# Nanobody mutations against aspartate 1-decarboxylase

Target, bacterial aspartate 1-decarboxylase: MLIRVCMAKIHRATVTQAELNYVGSITIDEDLLDASGMKPFQYVNITNISNAVFWQTYIMPGKRGEGTICLNGPPARLFQKGDKIIILAEAWLEPSELKDLNPVVVFVDDRNKVTEVKKHKAISN

Starting nanobody (VHH): DVQLQESGGGLVQAGGSLRLSCAASGSLDSFFNVGWWRQAPGKEREFVARILTGGNIKLADSVKGRFTISIDSAENTLALQMNRLKPEDTAVYYCFAKRADSYWGQGTQVTVSS

In silico complex, binder last:
Amino acid sequence: MLIRVCMAKIHRATVTQAELNYVGSITIDEDLLDASGMKPFQYVNITNISNAVFWQTYIMPGKRGEGTICLNGPPARLFQKGDKIIILAEAWLEPSELKDLNPVVVFVDDRNKVTEVKKHKAISN
Amino acid sequence: DVQLQESGGGLVQAGGSLRLSCAASGSLDSFFNVGWWRQAPGKEREFVARILTGGNIKLADSVKGRFTISIDSAENTLALQMNRLKPEDTAVYYCFAKRADSYWGQGTQVTVSS
Repeated sequence: MLIRVCMAKIHRATVTQAELNYVGSITIDEDLLDASGMKPFQYVNITNISNAVFWQTYIMPGKRGEGTICLNGPPARLFQKGDKIIILAEAWLEPSELKDLNPVVVFVDDRNKVTEVKKHKAISN
Repeated sequence: DVQLQESGGGLVQAGGSLRLSCAASGSLDSFFNVGWWRQAPGKEREFVARILTGGNIKLADSVKGRFTISIDSAENTLALQMNRLKPEDTAVYYCFAKRADSYWGQGTQVTVSS
């Protein structure tokens, strides 16, 4: 039996741009992808803290170091520059694999620069 | 403010080995990217190896199969094991760590004689 778990999270990132006339995706600075372990084309859940909107889309890599968080296509109507969001990557695993799951939470400043990376253990010792 | 200090450089004959170590004043686990760069005389600083938060390792093509990068969590040190050294590996080697800002060590000289 597979369960759905959080494998990585980018906490309180700031939306830098919303592009309606673009292919649907979320563009994320490669430094944030490096820090979180999230990959290009991986699906992620996006929660807008400002308005409680929930969206799902896939990742496109953004230029390293620019702090880009851009919502492309239809979600550009649900997000605006300055919104605070949570980006969450999921995994599906067997419960026996929880001992090997070390979720990563990435914290950022107002310019989306990594300030802290916390590694967790899904199973306490 | 984080300080990085390299050690383990020196003079070695071609074909020999060296192990570089980098000590950090803060926990290396707080960085999402840690690694090594090098600069030969008259050249720009070039990438050698790095480790990301999830353990993903990248090595420059010129050192693949010869160099190994690792972190010793107990000692809070970043290591570079350099085997089968060549004269073209001669350079100052810099420890690198990144989070919001980038931090560099002062460098350690590696000289490979033929």

Residues are numbered sequentially along each chain, not by an antibody scheme. All structures and effects on binding were computed, not measured, and each outcome reflects how a predicted interface was rated.

## Design 1: Phe32Leu

Phe32, in the binder's CDR1, rested against target Asp31, Asp34, Ala35 and Val114. Phe32Leu kept the position hydrophobic while removing the ring. The predicted outcome was a loss of affinity relative to the starting nanobody, which remained the working design.

The variant could not be placed reliably on the target. A smaller, branched side chain probably could not cover the surface that the flat ring had spanned between the target's helix and Val114.

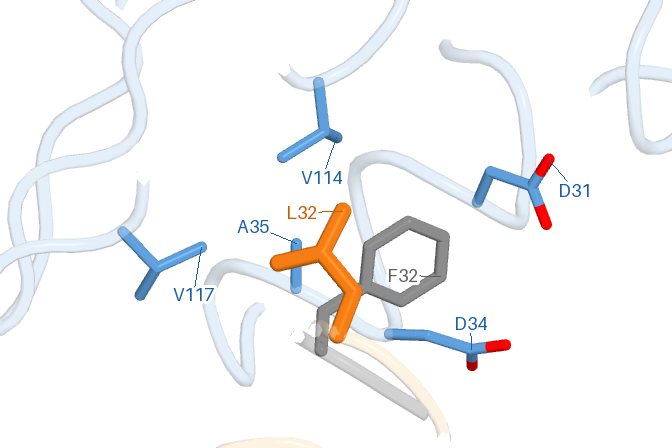
Phe32Leu laid onto the earlier pose near target Asp31, Asp34, Ala35 and Val114, with the old side chain in gray, the new one in orange and target residues in blue. The close-ups each come from a single predicted structure, whose polar contacts are dashed; a bond that most other predictions lack is treated as absent in the text.

## Design 2: Phe32His

Phe32His put a smaller, polar ring in place of the one lying on target Asp31, Asp34, Ala35 and Val114. The computed affinity declined from that of the working design, and Phe32 stayed.

No dependable binding pose emerged. A ring alone was evidently not enough, perhaps because histidine offers less nonpolar surface to target Ala35 and Val114.

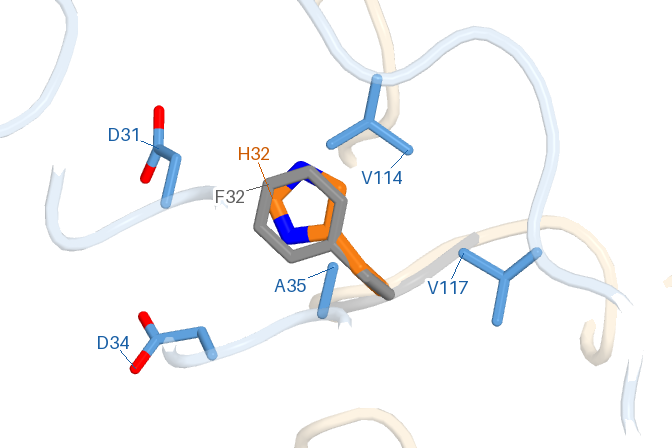
Phe32His superimposed on the earlier pose, with target Asp31, Asp34, Ala35 and Val114.

## Design 3: Ala100Val

Ala100, in the binder's CDR3, made a backbone-to-backbone hydrogen bond with target Val114. After Ala100Val, the binder was predicted to lose affinity relative to the working design, so alanine was kept.

The placement of this variant was uncertain. Backbone pairing requires two chains to approach closely, and valine, which branches right beside the main chain, may have crowded that approach.

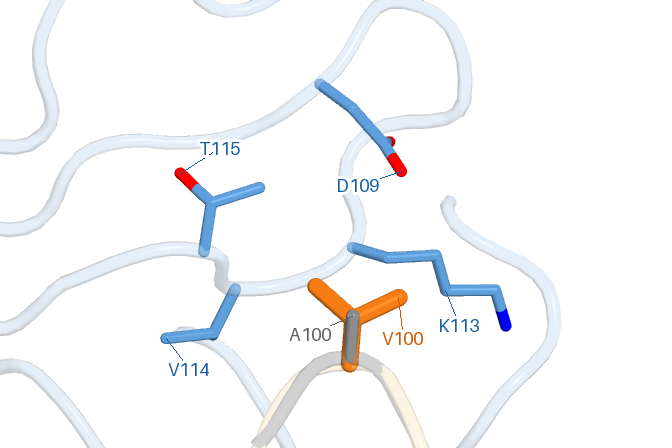
Ala100Val laid onto the earlier pose beside target Asp109, Lys113, Val114 and Thr115.

## Design 4: Ala100Ser

Ala100Ser added a hydroxyl to the residue whose backbone paired with target Val114. Set against the working design, the variant was predicted to bind about equally well, and it was not adopted.

Ser100 kept the backbone hydrogen bond and made no new contact. Serine was apparently compact enough to leave the pairing undisturbed.

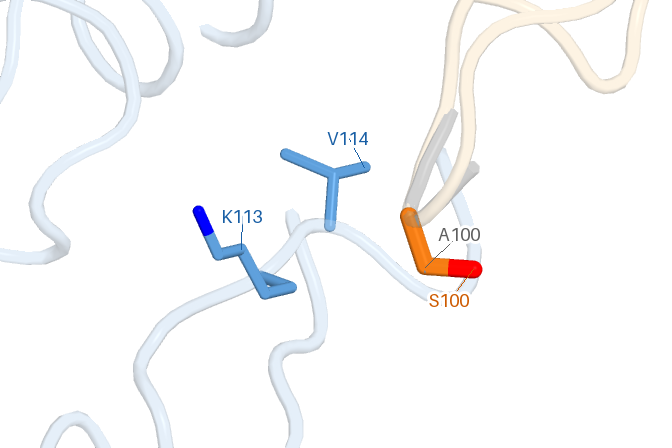
Ala100Ser beside target Lys113 and Val114.

## Design 5: Gly54Ile

Gly54, in the binder's CDR2, had no consistent contact with the target. Gly54Ile supplied a branched hydrocarbon side chain. This change increased the binder's predicted affinity, and the variant became the working design.

Ile54 settled against Val104, on a strand of the target. The likely benefit was that a side chain now covered nonpolar surface that glycine could not reach.

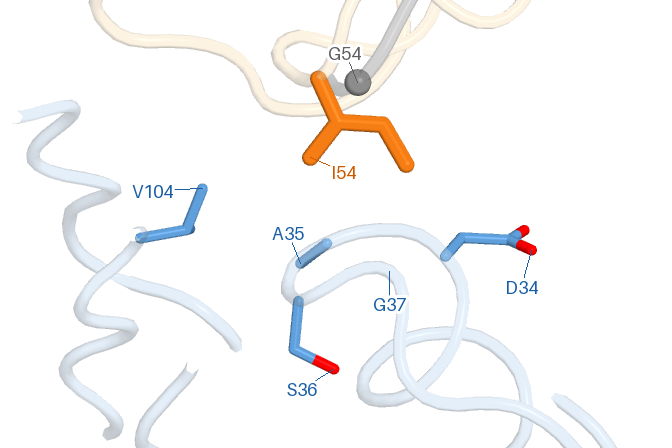
Gly54Ile with target Asp34, Ala35, Ser36, Gly37 and Val104.

## Design 6: Ala100Arg

Ala100Arg placed a long, positively charged side chain at the binder's backbone link to target Val114. Modelled target engagement was comparable to that of the working design, which kept Ala100.

Arg100 preserved the hydrogen bond and also lay against target Lys113. Arginine is slender near the backbone, which may explain why it fitted where valine had not. The added contact brought no clear benefit, possibly because it put like charges close together.

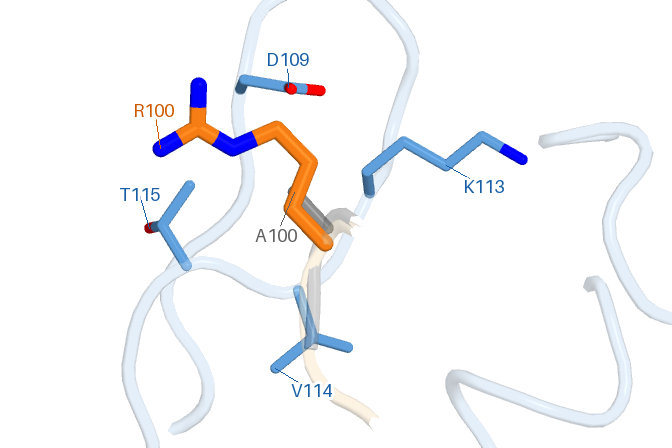
Ala100Arg near target Asp109, Lys113, Val114 and Thr115.

## Design 7: Ala100Phe

Ala100Phe introduced an aromatic ring at the same residue, whose only contact had been the backbone bond to target Val114. The predicted outcome was a large loss of affinity, and the mutation was dropped.

The complex had no trustworthy pose. Taken together, the substitutions here suggested that the position accepted small or flexible side chains but had little room for branching or rigid bulk close to the backbone.

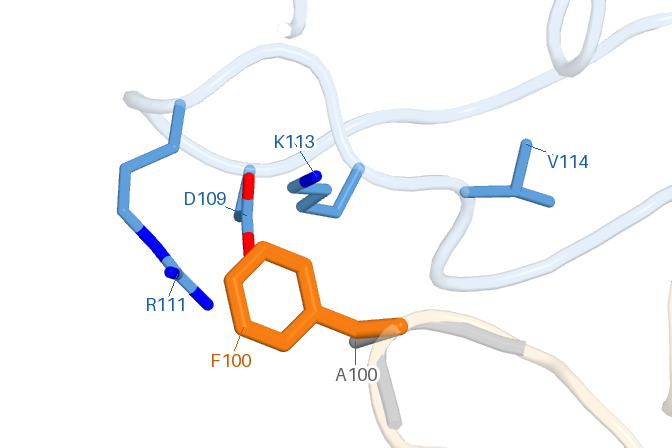
Ala100Phe superimposed on the earlier pose near target Asp109, Arg111, Lys113 and Val114.

## Design 8: Asn56Glu

Asn56, in the binder's CDR2, had no lasting contact with the target. Asn56Glu lengthened the side chain and gave it a negative charge. The computed affinity improved over the working design, and Glu56 was carried forward alongside Ile54.

Glu56 formed a salt bridge with Lys39, in a target loop. Its extra reach and complementary charge probably turned an idle position into a useful one.

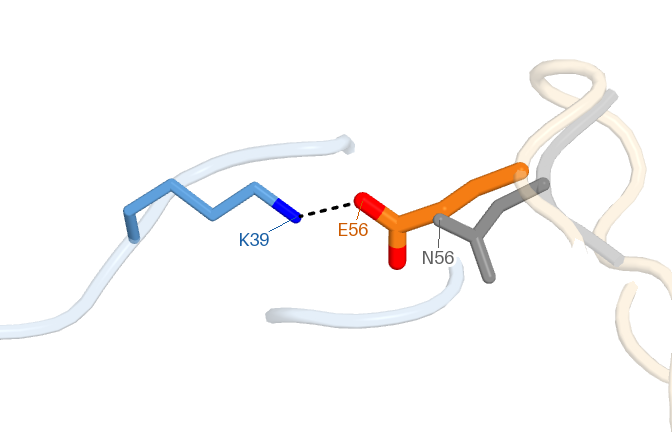
Asn56Glu with target Lys39.

## Design 9: Thr53Glu

In the working design, Thr53 of CDR2 leaned on target Val117 and Lys119. After Thr53Glu, the binder was predicted to show a large loss in affinity, and threonine was retained.

No reliable pose was found. Although a target lysine was close by, this site probably presented mostly hydrocarbon, from the valine and the lysine's stem. A carboxylate pressed against such a surface would lose water without adequate compensation.

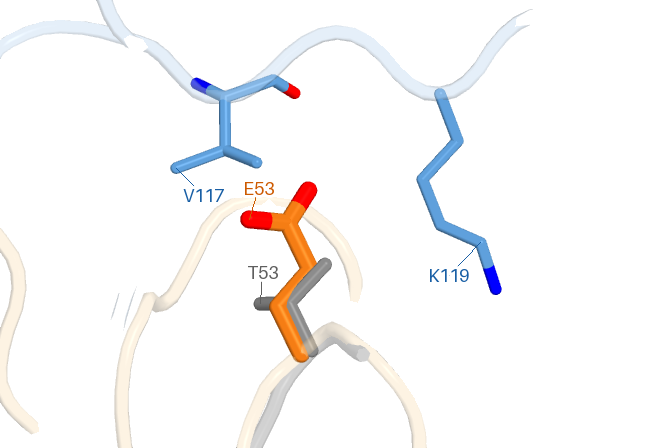
Thr53Glu laid onto the earlier pose beside target Val117 and Lys119.

## Design 10: Leu52Tyr

Leu52, in the binder's CDR2, sat against Asp34 of the target's helix. Leu52Tyr exchanged it for a larger, aromatic side chain. Compared with the working design, the variant was predicted to bind far more weakly, so Leu52 stayed.

The variant's position on the target was poorly defined. Tyrosine may have been too bulky for the space beside the helix, though a single substitution could not separate size from shape or polarity.

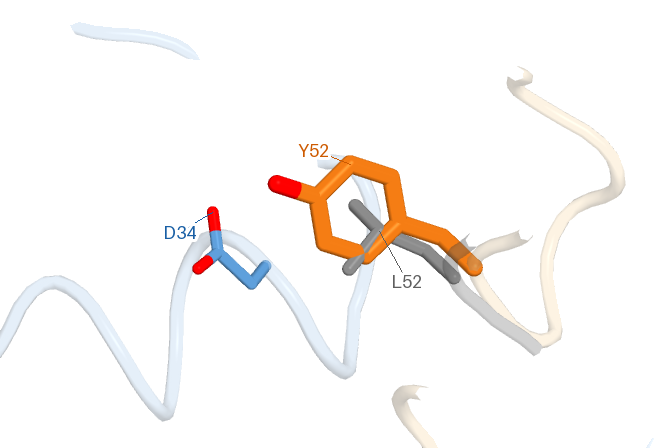
Leu52Tyr with target Asp34.

## Design 11: Ile54Leu

In the current working design, Ile54 only grazed target Asp34, Ala35, Ser36, Gly37 and Val104. Ile54Leu moved the branch point of the side chain outward. The change left the binder's predicted affinity essentially unaltered, and Ile54 was kept.

Leu54 rested on target Val104. Nearby, binder Thr53 gained a hydrogen bond to the backbone of target Ala35 and packing against Ala35 and Val104, but lost contact with target Val117. Binder Lys98 also lost its packing on target Asp31. These gains and losses appeared to cancel.

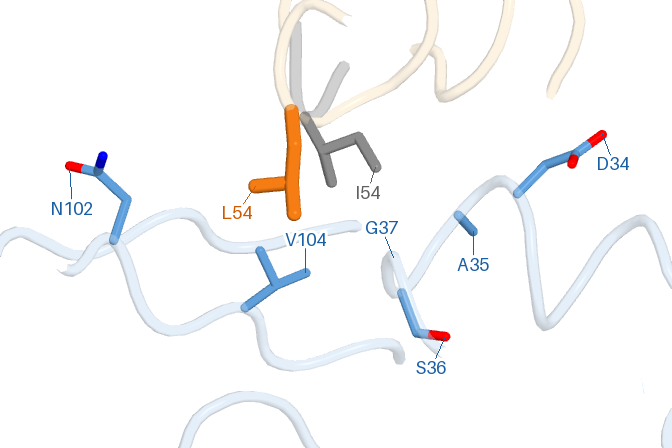
Ile54Leu among target Asp34, Ala35, Ser36, Gly37, Asn102 and Val104.

## Design 12: Lys98His

Lys98, in the binder's CDR3, lay against target Asp31 and formed a salt bridge with it. Lys98His substituted a shorter, mostly uncharged side chain. Modelled target engagement was reduced relative to the working design, which retained lysine.

His98 still made a hydrogen bond to target Asp31, but the salt bridge was gone. A polar contact seemed a poor substitute for a full positive charge opposite this aspartate.

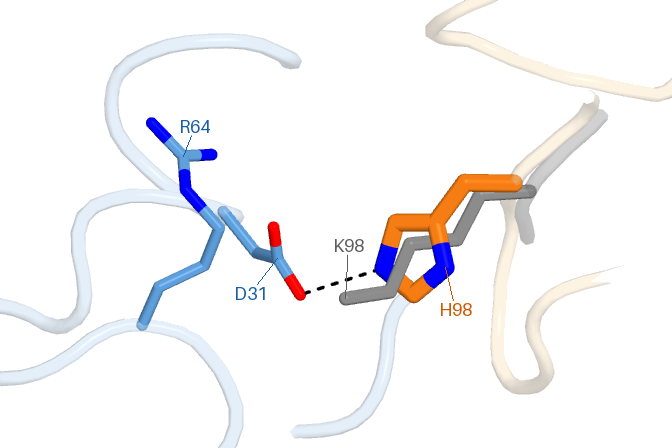
Lys98His with target Asp31 and Arg64.

## Design 13: Ile54Lys

Ile54Lys put a long, charged side chain where isoleucine had brushed target Val104 and the stretch from Asp34 to Gly37. The predicted outcome was no appreciable change in affinity, and the working design stood.

Lys54 packed against target Val104 and hydrogen-bonded to the backbone of target Asn102. Binder Thr53 again picked up packing on target Ala35 and Val104 and a hydrogen bond to the Ala35 backbone, while binder Lys98 lost its packing on target Asp31. Isoleucine, leucine and lysine all carry enough hydrocarbon to reach the valine, which may be why they fared alike.

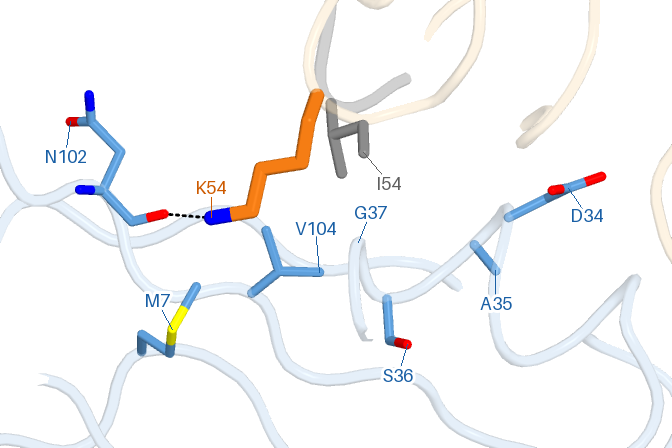
Ile54Lys near target Asp34, Ala35, Ser36, Gly37, Asn102 and Val104.

## Design 14: Phe32Met

Phe32Met offered a flexible, nonpolar chain in place of the ring on target Asp31, Asp34, Ala35 and Val114. The computed affinity declined steeply from the working design, and Phe32 was kept.

The variant did not settle into a credible pose. As with leucine, hydrophobicity alone was insufficient, suggesting that the broad, rigid face of phenylalanine mattered.

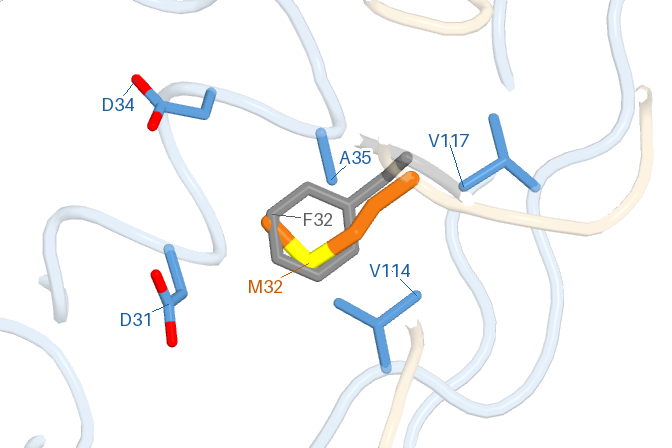
Phe32Met with target Asp31, Asp34, Ala35 and Val114.

## Design 15: Arg50Gln

Arg50, in the binder's CDR2, made no persistent contact with the target. Arg50Gln shortened it and removed its charge. After this mutation, the binder was predicted to show a loss in affinity relative to the working design, so arginine stayed.

Gln50 made no stable contact either, and binder Thr53 lost its packing on target Val117. The contacts did not fully explain the result. Arg50 may have supported the loop's shape or contributed a longer-range attraction to the acidic target helix.

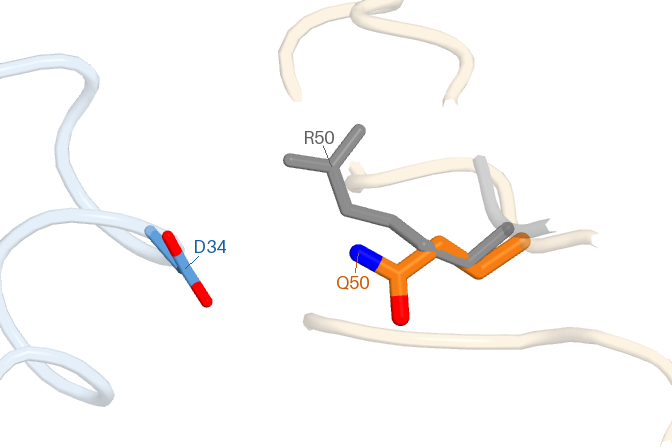
Arg50Gln with target Asp34.

## Design 16: Arg99Ile

Arg99, in the binder's CDR3, made only glancing contact with target Val114. Arg99Ile replaced it with a compact, nonpolar side chain. Against the working design, the variant was predicted to bind more tightly, and Ile99 joined Ile54 and Glu56.

Ile99 packed against target Val114 and Thr115. It probably matched their small, branched side chains better than arginine had. Isoleucine also favors an extended backbone, which may have steadied the neighboring hydrogen bond from binder Ala100.

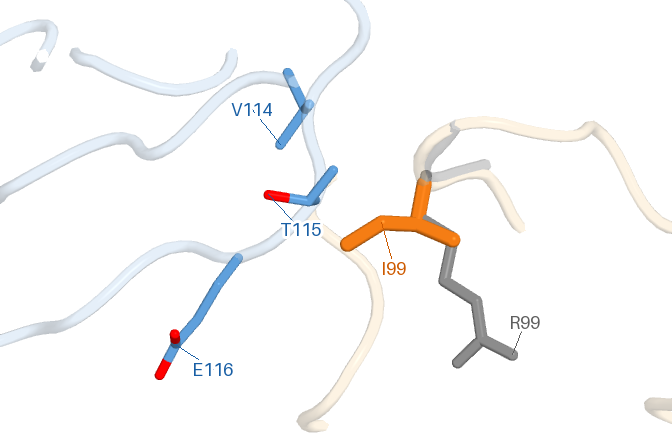
Arg99Ile beside target Val114, Thr115 and Glu116.

## Design 17: Lys98Ile

Lys98Ile put a hydrocarbon side chain at the binder position that formed a salt bridge with target Asp31. The change sharply decreased the predicted affinity and was not carried forward.

No convincing pose remained. Histidine had at least offered the aspartate a hydrogen bond, whereas isoleucine could offer neither that nor a charge. Both results pointed to a need for a positive partner here.

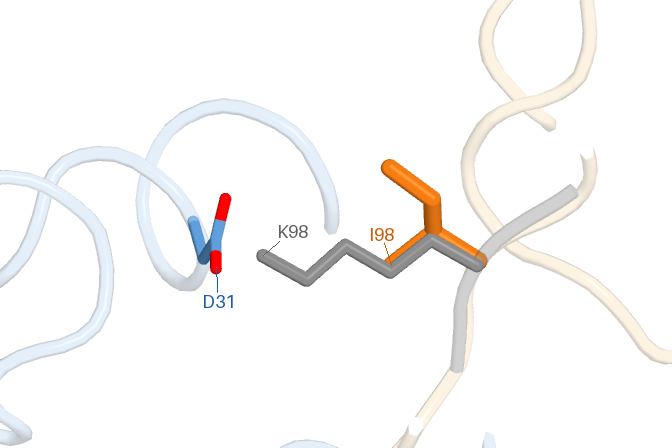
Lys98Ile with target Asp31.

## Design 18: Phe32Asn

Phe32Asn swapped the ring covering target Asp31, Asp34, Ala35 and Val114 for a small, polar amide. Modelled target engagement was greatly reduced relative to the working design, and phenylalanine remained.

Once again the binder could not be placed with confidence. Asparagine could in principle hydrogen-bond to the target's aspartates, but every replacement tried here suggested that the site depended on a large, flat, nonpolar surface.

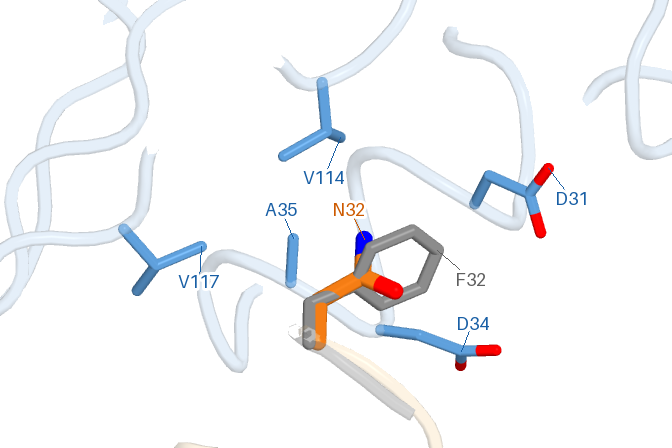
Phe32Asn superimposed on the earlier pose near target Asp31, Asp34, Ala35 and Val114.

## Design 19: Thr53Ile

Binder Thr53 now rested on target Val117 and Lys119, and its backbone hydrogen-bonded to that lysine. Thr53Ile kept the branched shape while replacing the hydroxyl with hydrocarbon. The predicted outcome was a gain of affinity, and the variant became the working design.

Ile53 packed against the same target residues, although the hydrogen bond was no longer seen. Better nonpolar contact probably outweighed that loss, an interpretation consistent with the poor result for glutamate.

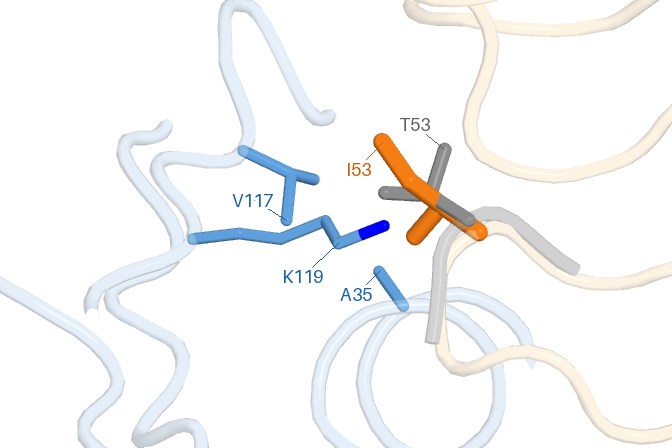
Thr53Ile with target Ala35, Val117 and Lys119.

## The final design

The best design overall carried Thr53Ile + Gly54Ile + Asn56Glu + Arg99Ile. It was predicted to bind far better than the starting nanobody, and its interface was modelled with confidence.

Final sequence: DVQLQESGGGLVQAGGSLRLSCAASGSLDSFFNVGWWRQAPGKEREFVARILIIGEIKLADSVKGRFTISIDSAENTLALQMNRLKPEDTAVYYCFAKIADSYWGQGTQVTVSS

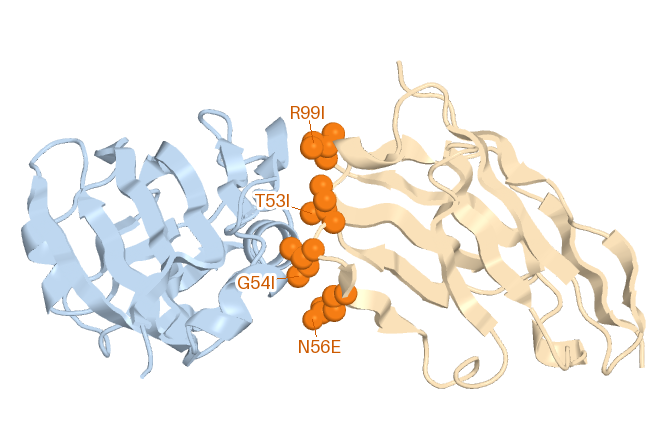
The whole final complex, with the target in pale blue, the binder in pale orange and the side chains that differ from the start as orange spheres.

## What the predictions favor against this target

At the target's helix, the predictions favored the binder's original residues: Phe32 across target Asp31, Asp34, Ala35 and Val114, Leu52 against target Asp34, and a positively charged Lys98 opposite target Asp31. Smaller, polar or nonaromatic residues at 32, tyrosine at 52 and uncharged residues at 98 all lowered predicted affinity. Binder Arg50 was also worth keeping despite its lack of direct contact.

Along the target's strands and adjoining loops, the predictions favored branched, nonpolar side chains: Ile53 on target Val117 and Lys119, Ile54 on target Gly37 and Val104, and Ile99 on target Val114 and Thr115. Position 54 was forgiving, with leucine and lysine serving about as well. Binder position 100 needed to preserve its backbone bond to target Val114, which suited alanine, serine or arginine and argued against valine or phenylalanine.

Negative charge depended on placement. The predictions favored glutamate at binder position 56, where it paired with target Lys39, and strongly disfavored it at position 53, where the nearby target lysine appeared to serve mainly as a packing surface.